# Mutating an antibody against a Halobacteriovorax protein

The surface this antibody covers is built mainly from two helices and the loops beside them. One helix presents a cluster of charged side chains, while the other ends in a phenylalanine, a threonine and a glutamate before running into a loop with exposed backbone. The patch belongs to a large polyvalent protein associated domain-containing protein from an unclassified Halobacteriovorax.

Target sequence: MKKSFTFASHNKAPERNIDSIKFEVKKYITRERKKKLPEGTDYWDFDCKIGADESVSEKIDLKEIGKNIDNLFTEGHSGFYLEILAKAAYKSNVKETTKKK

Starting antibody Fv: VH: EVQLQESGPSLVKPSQTLSLTCSVTGDSVDRRFWSWIRKFPGNKLEYMGYINSGGDTNYHPSLKSRISITRDTSKNQHYLQLSSVTTEDTATYYCANRLGAYWGEGTLVTVSA VL: DIVLTQSPATLSVTPGDSVSLSCRASQSIDYYLHWYQQKSHESPRLLIKYASKRMSGIPSRFSGSGSGTDFTLSINSVETEDFGMYFCQQADQIITTFGGGTKLEIK

Every structure and every effect on binding described here is computed, not measured. Antibody residues carry HC (heavy chain) or LC (light chain), and residues without a chain label belong to the target. Numbering is sequential along each chain. Each round mutates the parent sequence, meaning the best design so far.

## Round 1: LC Y32H and LC I94D

With LC Y32H and LC I94D together, predicted affinity decreases. In CDR-L1, the histidine keeps the tyrosine's packing against Glu15 and Arg16 and its hydrogen bond to Asp19. In CDR-L3, the aspartate still lies against Asn11 and Lys12. Elsewhere, hydrogen bonds to Glu15 and Asn71 appear, while HC Phe33 loses Phe7 and Ser78. Neither mutation can be blamed alone, and both are dropped.

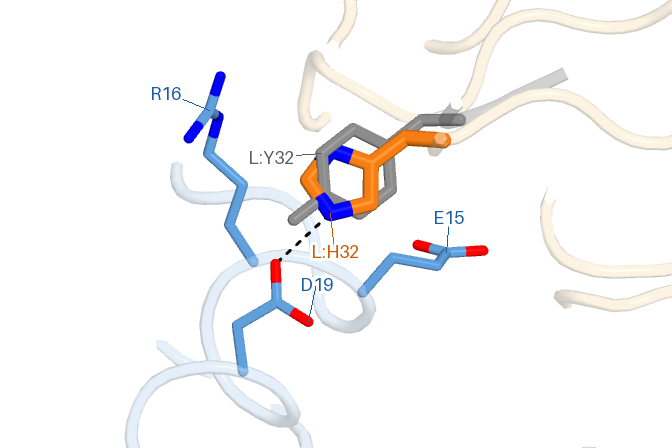
LC Y32H beside Glu15, Arg16 and Asp19, with the old side chain in gray, the new one in orange and target residues in blue. Throughout, dashed lines are the polar contacts of just the one model drawn; the text follows the consensus of the predictions, so the two can differ.

## Round 2: HC D27E and LC Y32G

Combining HC D27E with LC Y32G scores far below the parent sequence. The variant cannot be placed reliably on the target. HC Asp27 in CDR-H1 only grazes His77, whereas LC Tyr32 engages Glu15, Arg16 and Asp19, so losing the ring is the likelier cause, though the pair cannot prove it. Neither is kept.

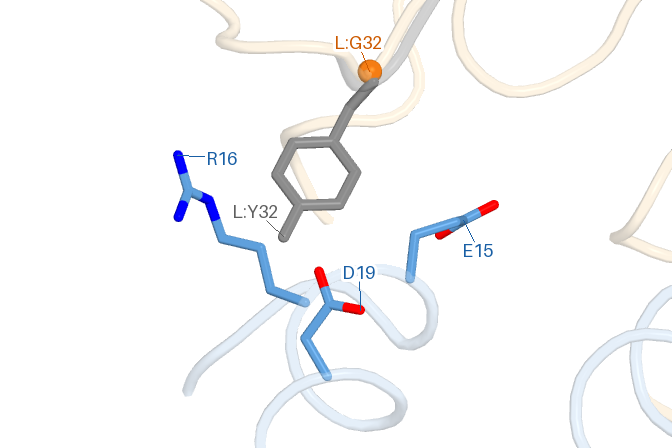
LC Y32G laid onto the parent's pose, near Glu15, Arg16 and Asp19.

## Round 3: LC D30W

LC D30W is predicted to weaken binding greatly. The original CDR-L1 aspartate forms a salt bridge with Arg16, and the variant has no dependable binding geometry. Tryptophan both removes the charge and adds a large ring that may not fit here. The aspartate stays.

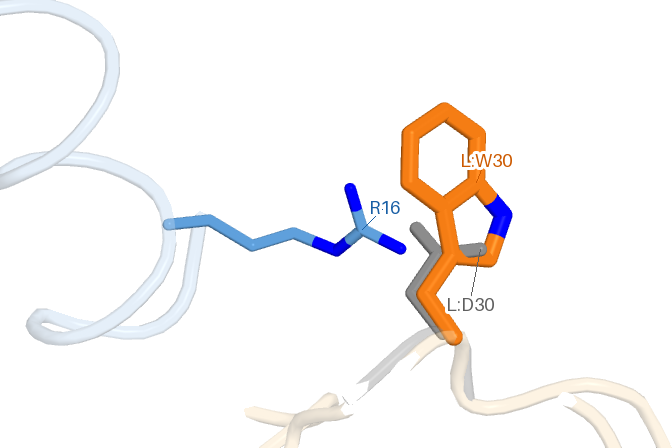
LC D30W laid onto the parent's pose, next to Arg16.

## Round 4: HC R98Q

The modelled interface deteriorates sharply with HC R98Q. From CDR-H3, the arginine reaches both helices, resting against Pro14 and Phe73 and pairing with Glu15. Glutamine is shorter and neutral, so it plausibly does both jobs less well, but the new complex is too uncertain to inspect. The parent sequence stands.

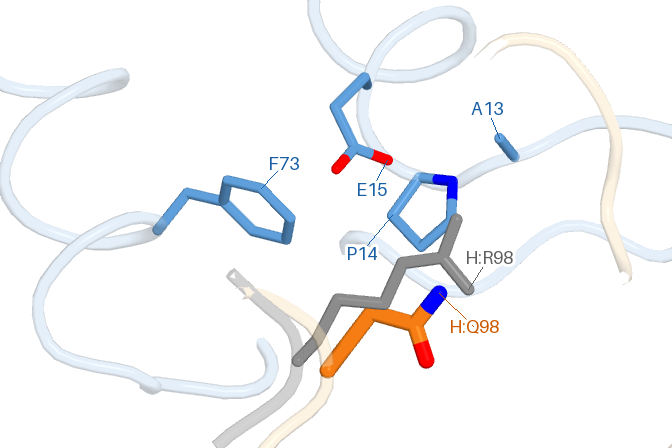
HC R98Q with Pro14, Glu15 and Phe73.

## Round 5: LC Y50K

LC Y50K is far inferior by the score. In CDR-L2, the tyrosine lies against Glu15. The lysine instead forms a salt bridge with Asp19 but also sits near Lys22, and other antibody contacts with Ala8 and Thr74 disappear. Repulsion and lost packing probably outweigh the new ion pair, a risk wherever opposite charges are neighbours on a target. The tyrosine is retained.

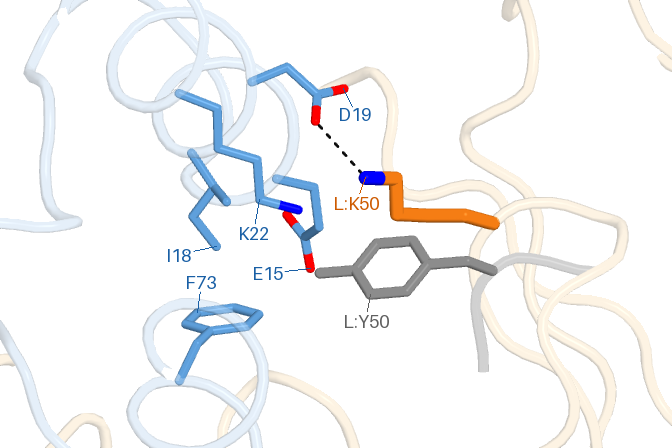
LC Y50K among Glu15, Asp19 and Lys22.

## Round 6: HC L99S

With HC L99S, the modelled interface improves. This CDR-H3 serine keeps the leucine's contacts with Phe73 and Thr74 and adds a hydrogen bond to the Thr74 backbone, while neighbouring contacts with Gly76 rearrange. The end of a helix often leaves carbonyls without partners, which may be why a small hydrogen bond donor suits the spot. The mutation joins the parent sequence.

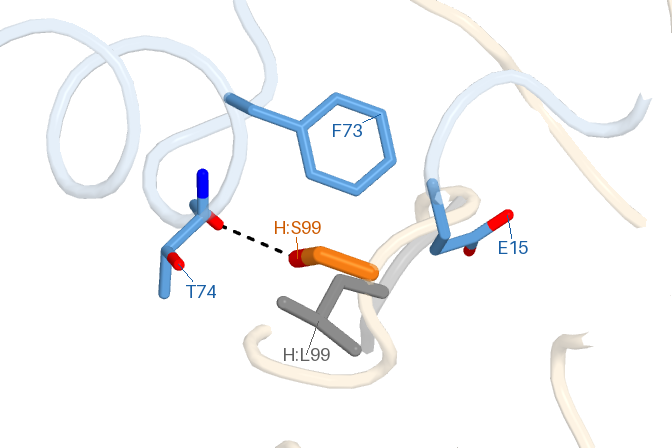
HC L99S near Glu15, Phe73 and Thr74.

## Round 7: LC Y32F

Predicted affinity decreases with LC Y32F. Phenylalanine still covers Glu15 and Arg16 but neither touches Asp19 nor hydrogen bonds to it. Since the two side chains differ only by a hydroxyl, that group's link to Asp19 appears to be worth keeping. The parent sequence is unchanged.

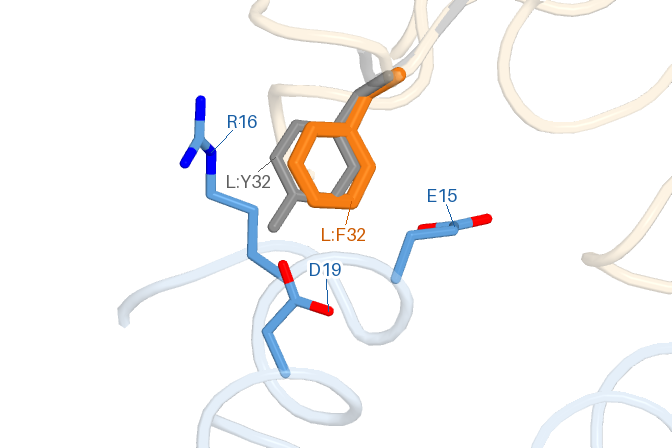
LC Y32F facing Glu15, Arg16 and Asp19.

## Round 8: LC I94V

LC I94V scores far below the parent sequence. Valine is just one carbon smaller than isoleucine and sits against the same loop residues, Asn11 and Lys12. The contacts do not explain so large a drop. Isoleucine remains.

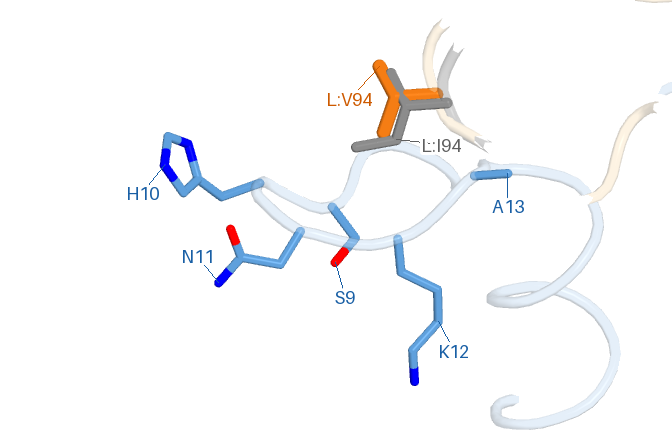
LC I94V beside the target loop from Ser9 to Ala13.

## Round 9: HC Y50L

HC Y50L is predicted to weaken binding. This CDR-H2 tyrosine only brushes Pro14, and leucine makes no lasting contact with the target. A new hydrogen bond from HC Arg32 to His77 does not make up the difference. The ring may help support nearby antibody loops, although the target contacts cannot show that. The mutation is discarded.

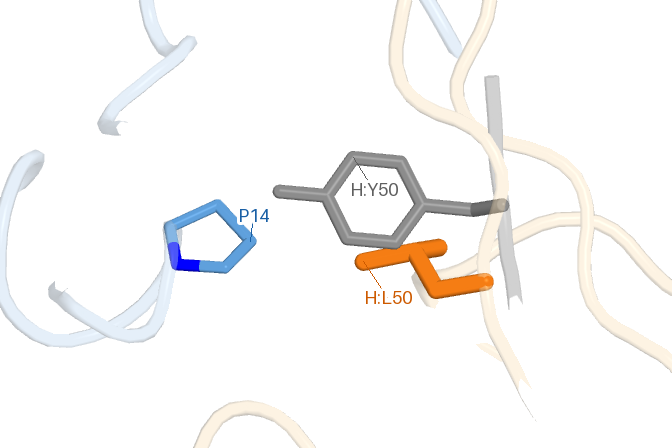
HC Y50L near Pro14.

## Round 10: HC R31Q

HC R31Q leaves predicted affinity about the same. Glutamine preserves the main-chain hydrogen bond between CDR-H1 and the Ser78 backbone, but gives up the salt bridge with Asp53 and another bond to Ser78. HC Arg32 also loses its bond to the Glu75 backbone. The salt bridge seems to add little, perhaps because water competes for it. With no gain, the parent sequence keeps arginine.

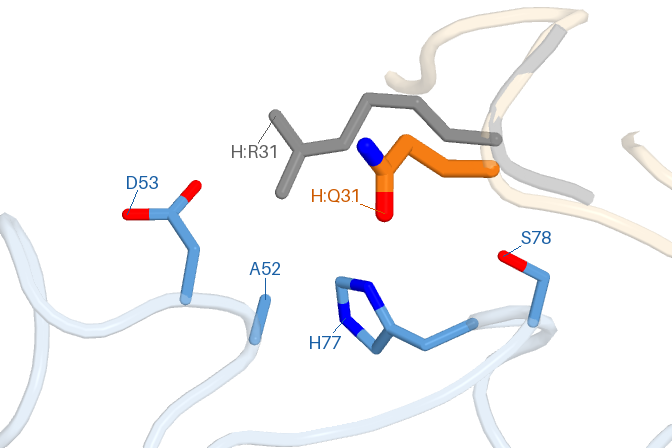
HC R31Q with Asp53, His77 and Ser78.

## Round 11: HC F33S

Predicted affinity decreases steeply with HC F33S. The CDR-H1 phenylalanine nestles among Phe7, Ala8, Pro14 and Ser78, and with serine no convincing complex emerges. A small polar side chain probably leaves this largely nonpolar patch unfilled. The change is not carried forward.

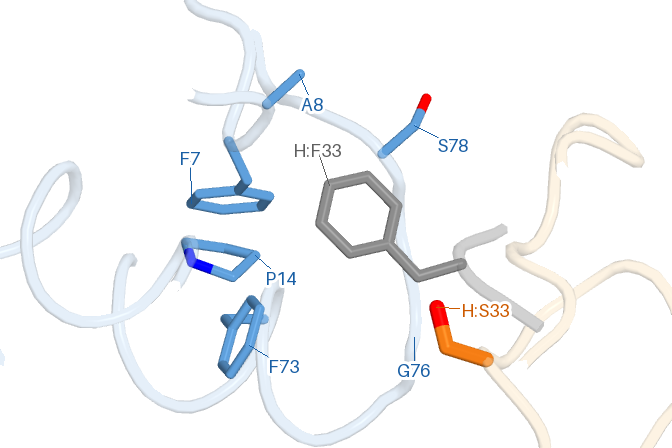
HC F33S among Phe7, Ala8, Pro14, Phe73 and Ser78.

## Round 12: HC S53G and HC A101L

Together, HC S53G and HC A101L are predicted to strengthen binding. In CDR-H2, glycine gives up the serine's hydrogen bond to Ser78. In CDR-H3, leucine extends the alanine's contact with Thr74 to include Glu75. HC Arg32 trades bonds to the Glu75 and Gly76 backbones for one to His77, HC Phe33 regains a main-chain bond with Gly76, and LC Tyr32 loses its packing against Asp19.

Broader coverage by leucine could help, as could a more flexible CDR-H2, but the credit belongs to the pair. Both enter the parent sequence.

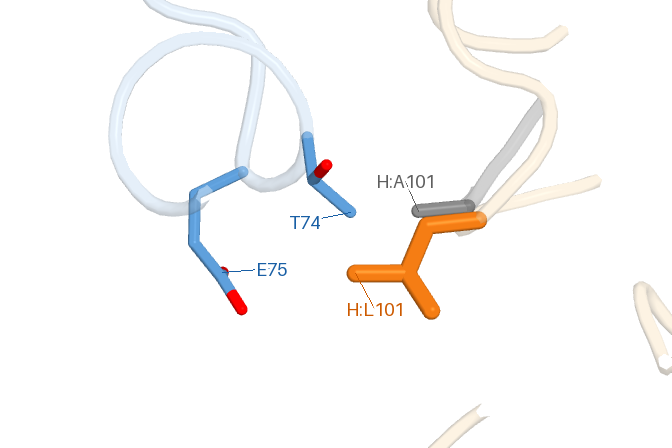
HC A101L against Thr74 and Glu75.

## Round 13: HC S99G

The modelled interface deteriorates with HC S99G. Glycine hardly reaches Phe73 and Thr74, and the hydrogen bond to the Thr74 backbone is gone. Leucine offers packing, glycine almost nothing, and serine both packing and a hydrogen bond, which likely explains the preference for serine. It stays in place.

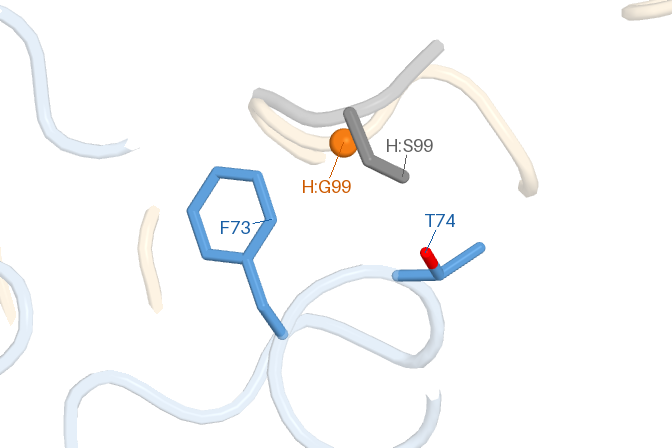
HC S99G beside Phe73 and Thr74.

## Round 14: HC F33I

HC F33I scores above the parent sequence. Isoleucine keeps the main-chain bond with Gly76 and the contact with Ser78, but loses the ring's packing against Phe7, Ala8, Pro14 and Phe73. Meanwhile, HC Tyr50 comes to rest on Ala8.

These contacts do not fully explain the gain. Given the serine result, the site may need a hydrophobic side chain yet accommodate an aliphatic one more easily than a ring. Isoleucine is carried forward.

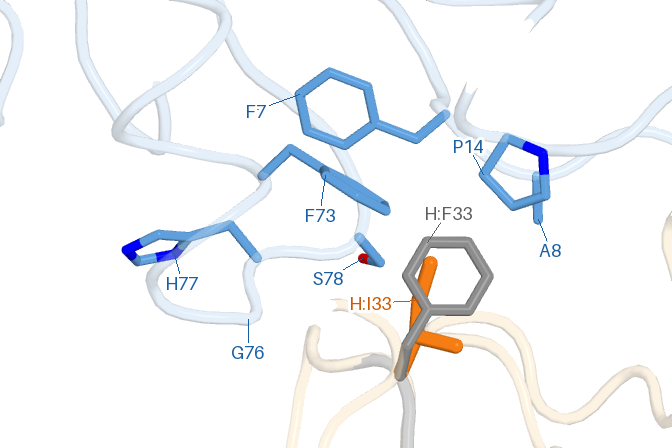
HC F33I with Phe7, Ala8, Pro14, Phe73, Gly76 and Ser78.

## Round 15: HC L101E

HC L101E is predicted to weaken binding severely. Where leucine covers Thr74 and Glu75, glutamate finds no stable contact, and the antibody shifts on the target. HC Arg31 leaves Asp53 and Ser78 for Thr74, while HC Ile33 picks up Phe73 and Thr74. Repulsion from Glu75 is a plausible trigger. Leucine is kept.

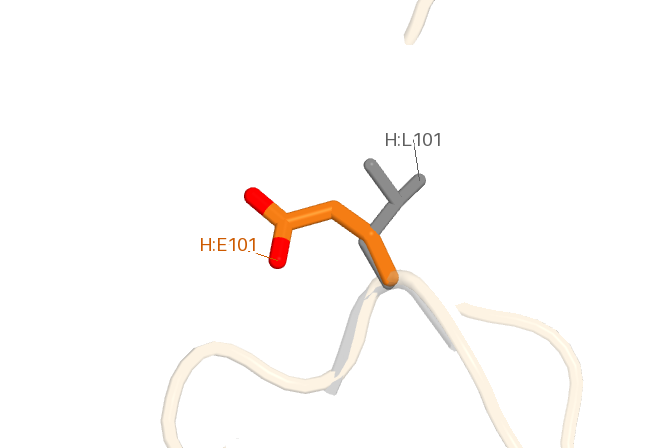
HC L101E with the old binder laid onto the new pose, where no target residue is close enough to be drawn.

## Round 16: HC I33M

HC I33M scores about level with the parent sequence. Methionine makes the same main-chain bond with Gly76 and also leans on Ser78, although HC Tyr50 loses Ala8. This suggests that hydrophobic bulk matters more here than one exact shape. Isoleucine remains.

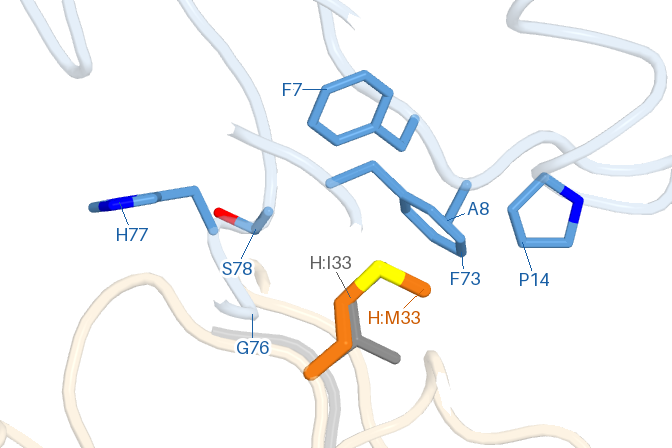
HC I33M near Ala8, Pro14, Gly76 and Ser78.

## Round 17: HC R98S and LC D30I

The pairing of HC R98S and LC D30I is inferior by the score. Serine only skims Phe73 and isoleucine only skims Arg16, so the salt bridges to Glu15 and Arg16 are lost, along with packing against Pro14. HC Asn52 also leaves Ala8, while LC His34 gains a hydrogen bond to Glu15 that may partly compensate.

The drop is milder than with HC R98Q or LC D30W alone, so lost charge is unlikely to be the whole explanation for those rounds. Neither mutation is adopted.

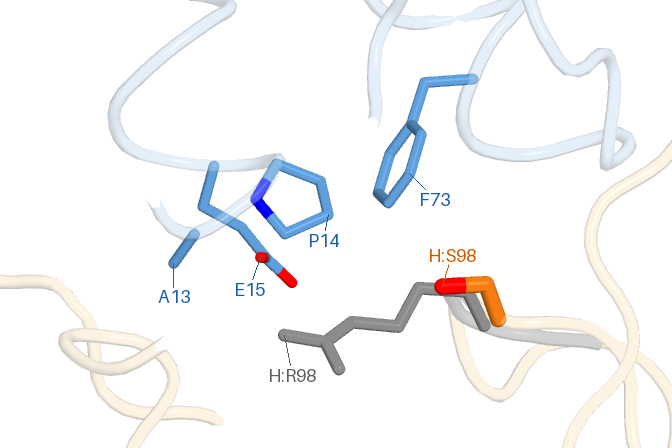
HC R98S with Pro14, Glu15 and Phe73.

## The final design: HC F33I, S53G, L99S and A101L

The best design overall is: VH: EVQLQESGPSLVKPSQTLSLTCSVTGDSVDRRIWSWIRKFPGNKLEYMGYINGGGDTNYHPSLKSRISITRDTSKNQHYLQLSSVTTEDTATYYCANRSGLYWGEGTLVTVSA VL: DIVLTQSPATLSVTPGDSVSLSCRASQSIDYYLHWYQQKSHESPRLLIKYASKRMSGIPSRFSGSGSGTDFTLSINSVETEDFGMYFCQQADQIITTFGGGTKLEIK

It carries HC F33I, S53G, L99S and A101L with the original light chain. It scores far above the starting antibody, and its interface is predicted with confidence.

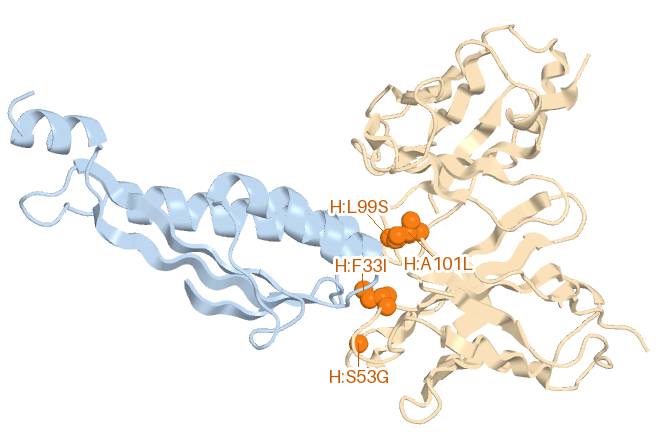
The whole final complex, with the target in pale blue, the antibody in pale orange and the side chains that differ from the start as orange spheres.

## What this target wants from a binder

Along the stretch from Phe73 to Ser78, the predictions favor hydrogen bonds to the target's backbone, combined with moderate hydrophobic bulk. That means a small donor such as serine at HC 99 and isoleucine or methionine at HC 33. Leucine at HC 101, over Thr74 and Glu75, is favored in combination with glycine at HC 53. At HC 31, the salt bridge to Asp53 looks dispensable.

On the charged helix, they favor the partners present from the start: HC Arg98 for Glu15, LC Asp30 for Arg16, LC Tyr50 lying against Glu15, and LC Tyr32 with its hydroxyl on Asp19. They also favor keeping LC Ile94 and HC Tyr50, for reasons the contacts leave unclear.

The changes to avoid, by these predictions, are a negative charge next to Glu75, a lysine in place of the ring at LC 50 near Lys22, tryptophan at LC 30, a small polar residue at HC 33, and glycine at HC 99 or, probably, LC 32.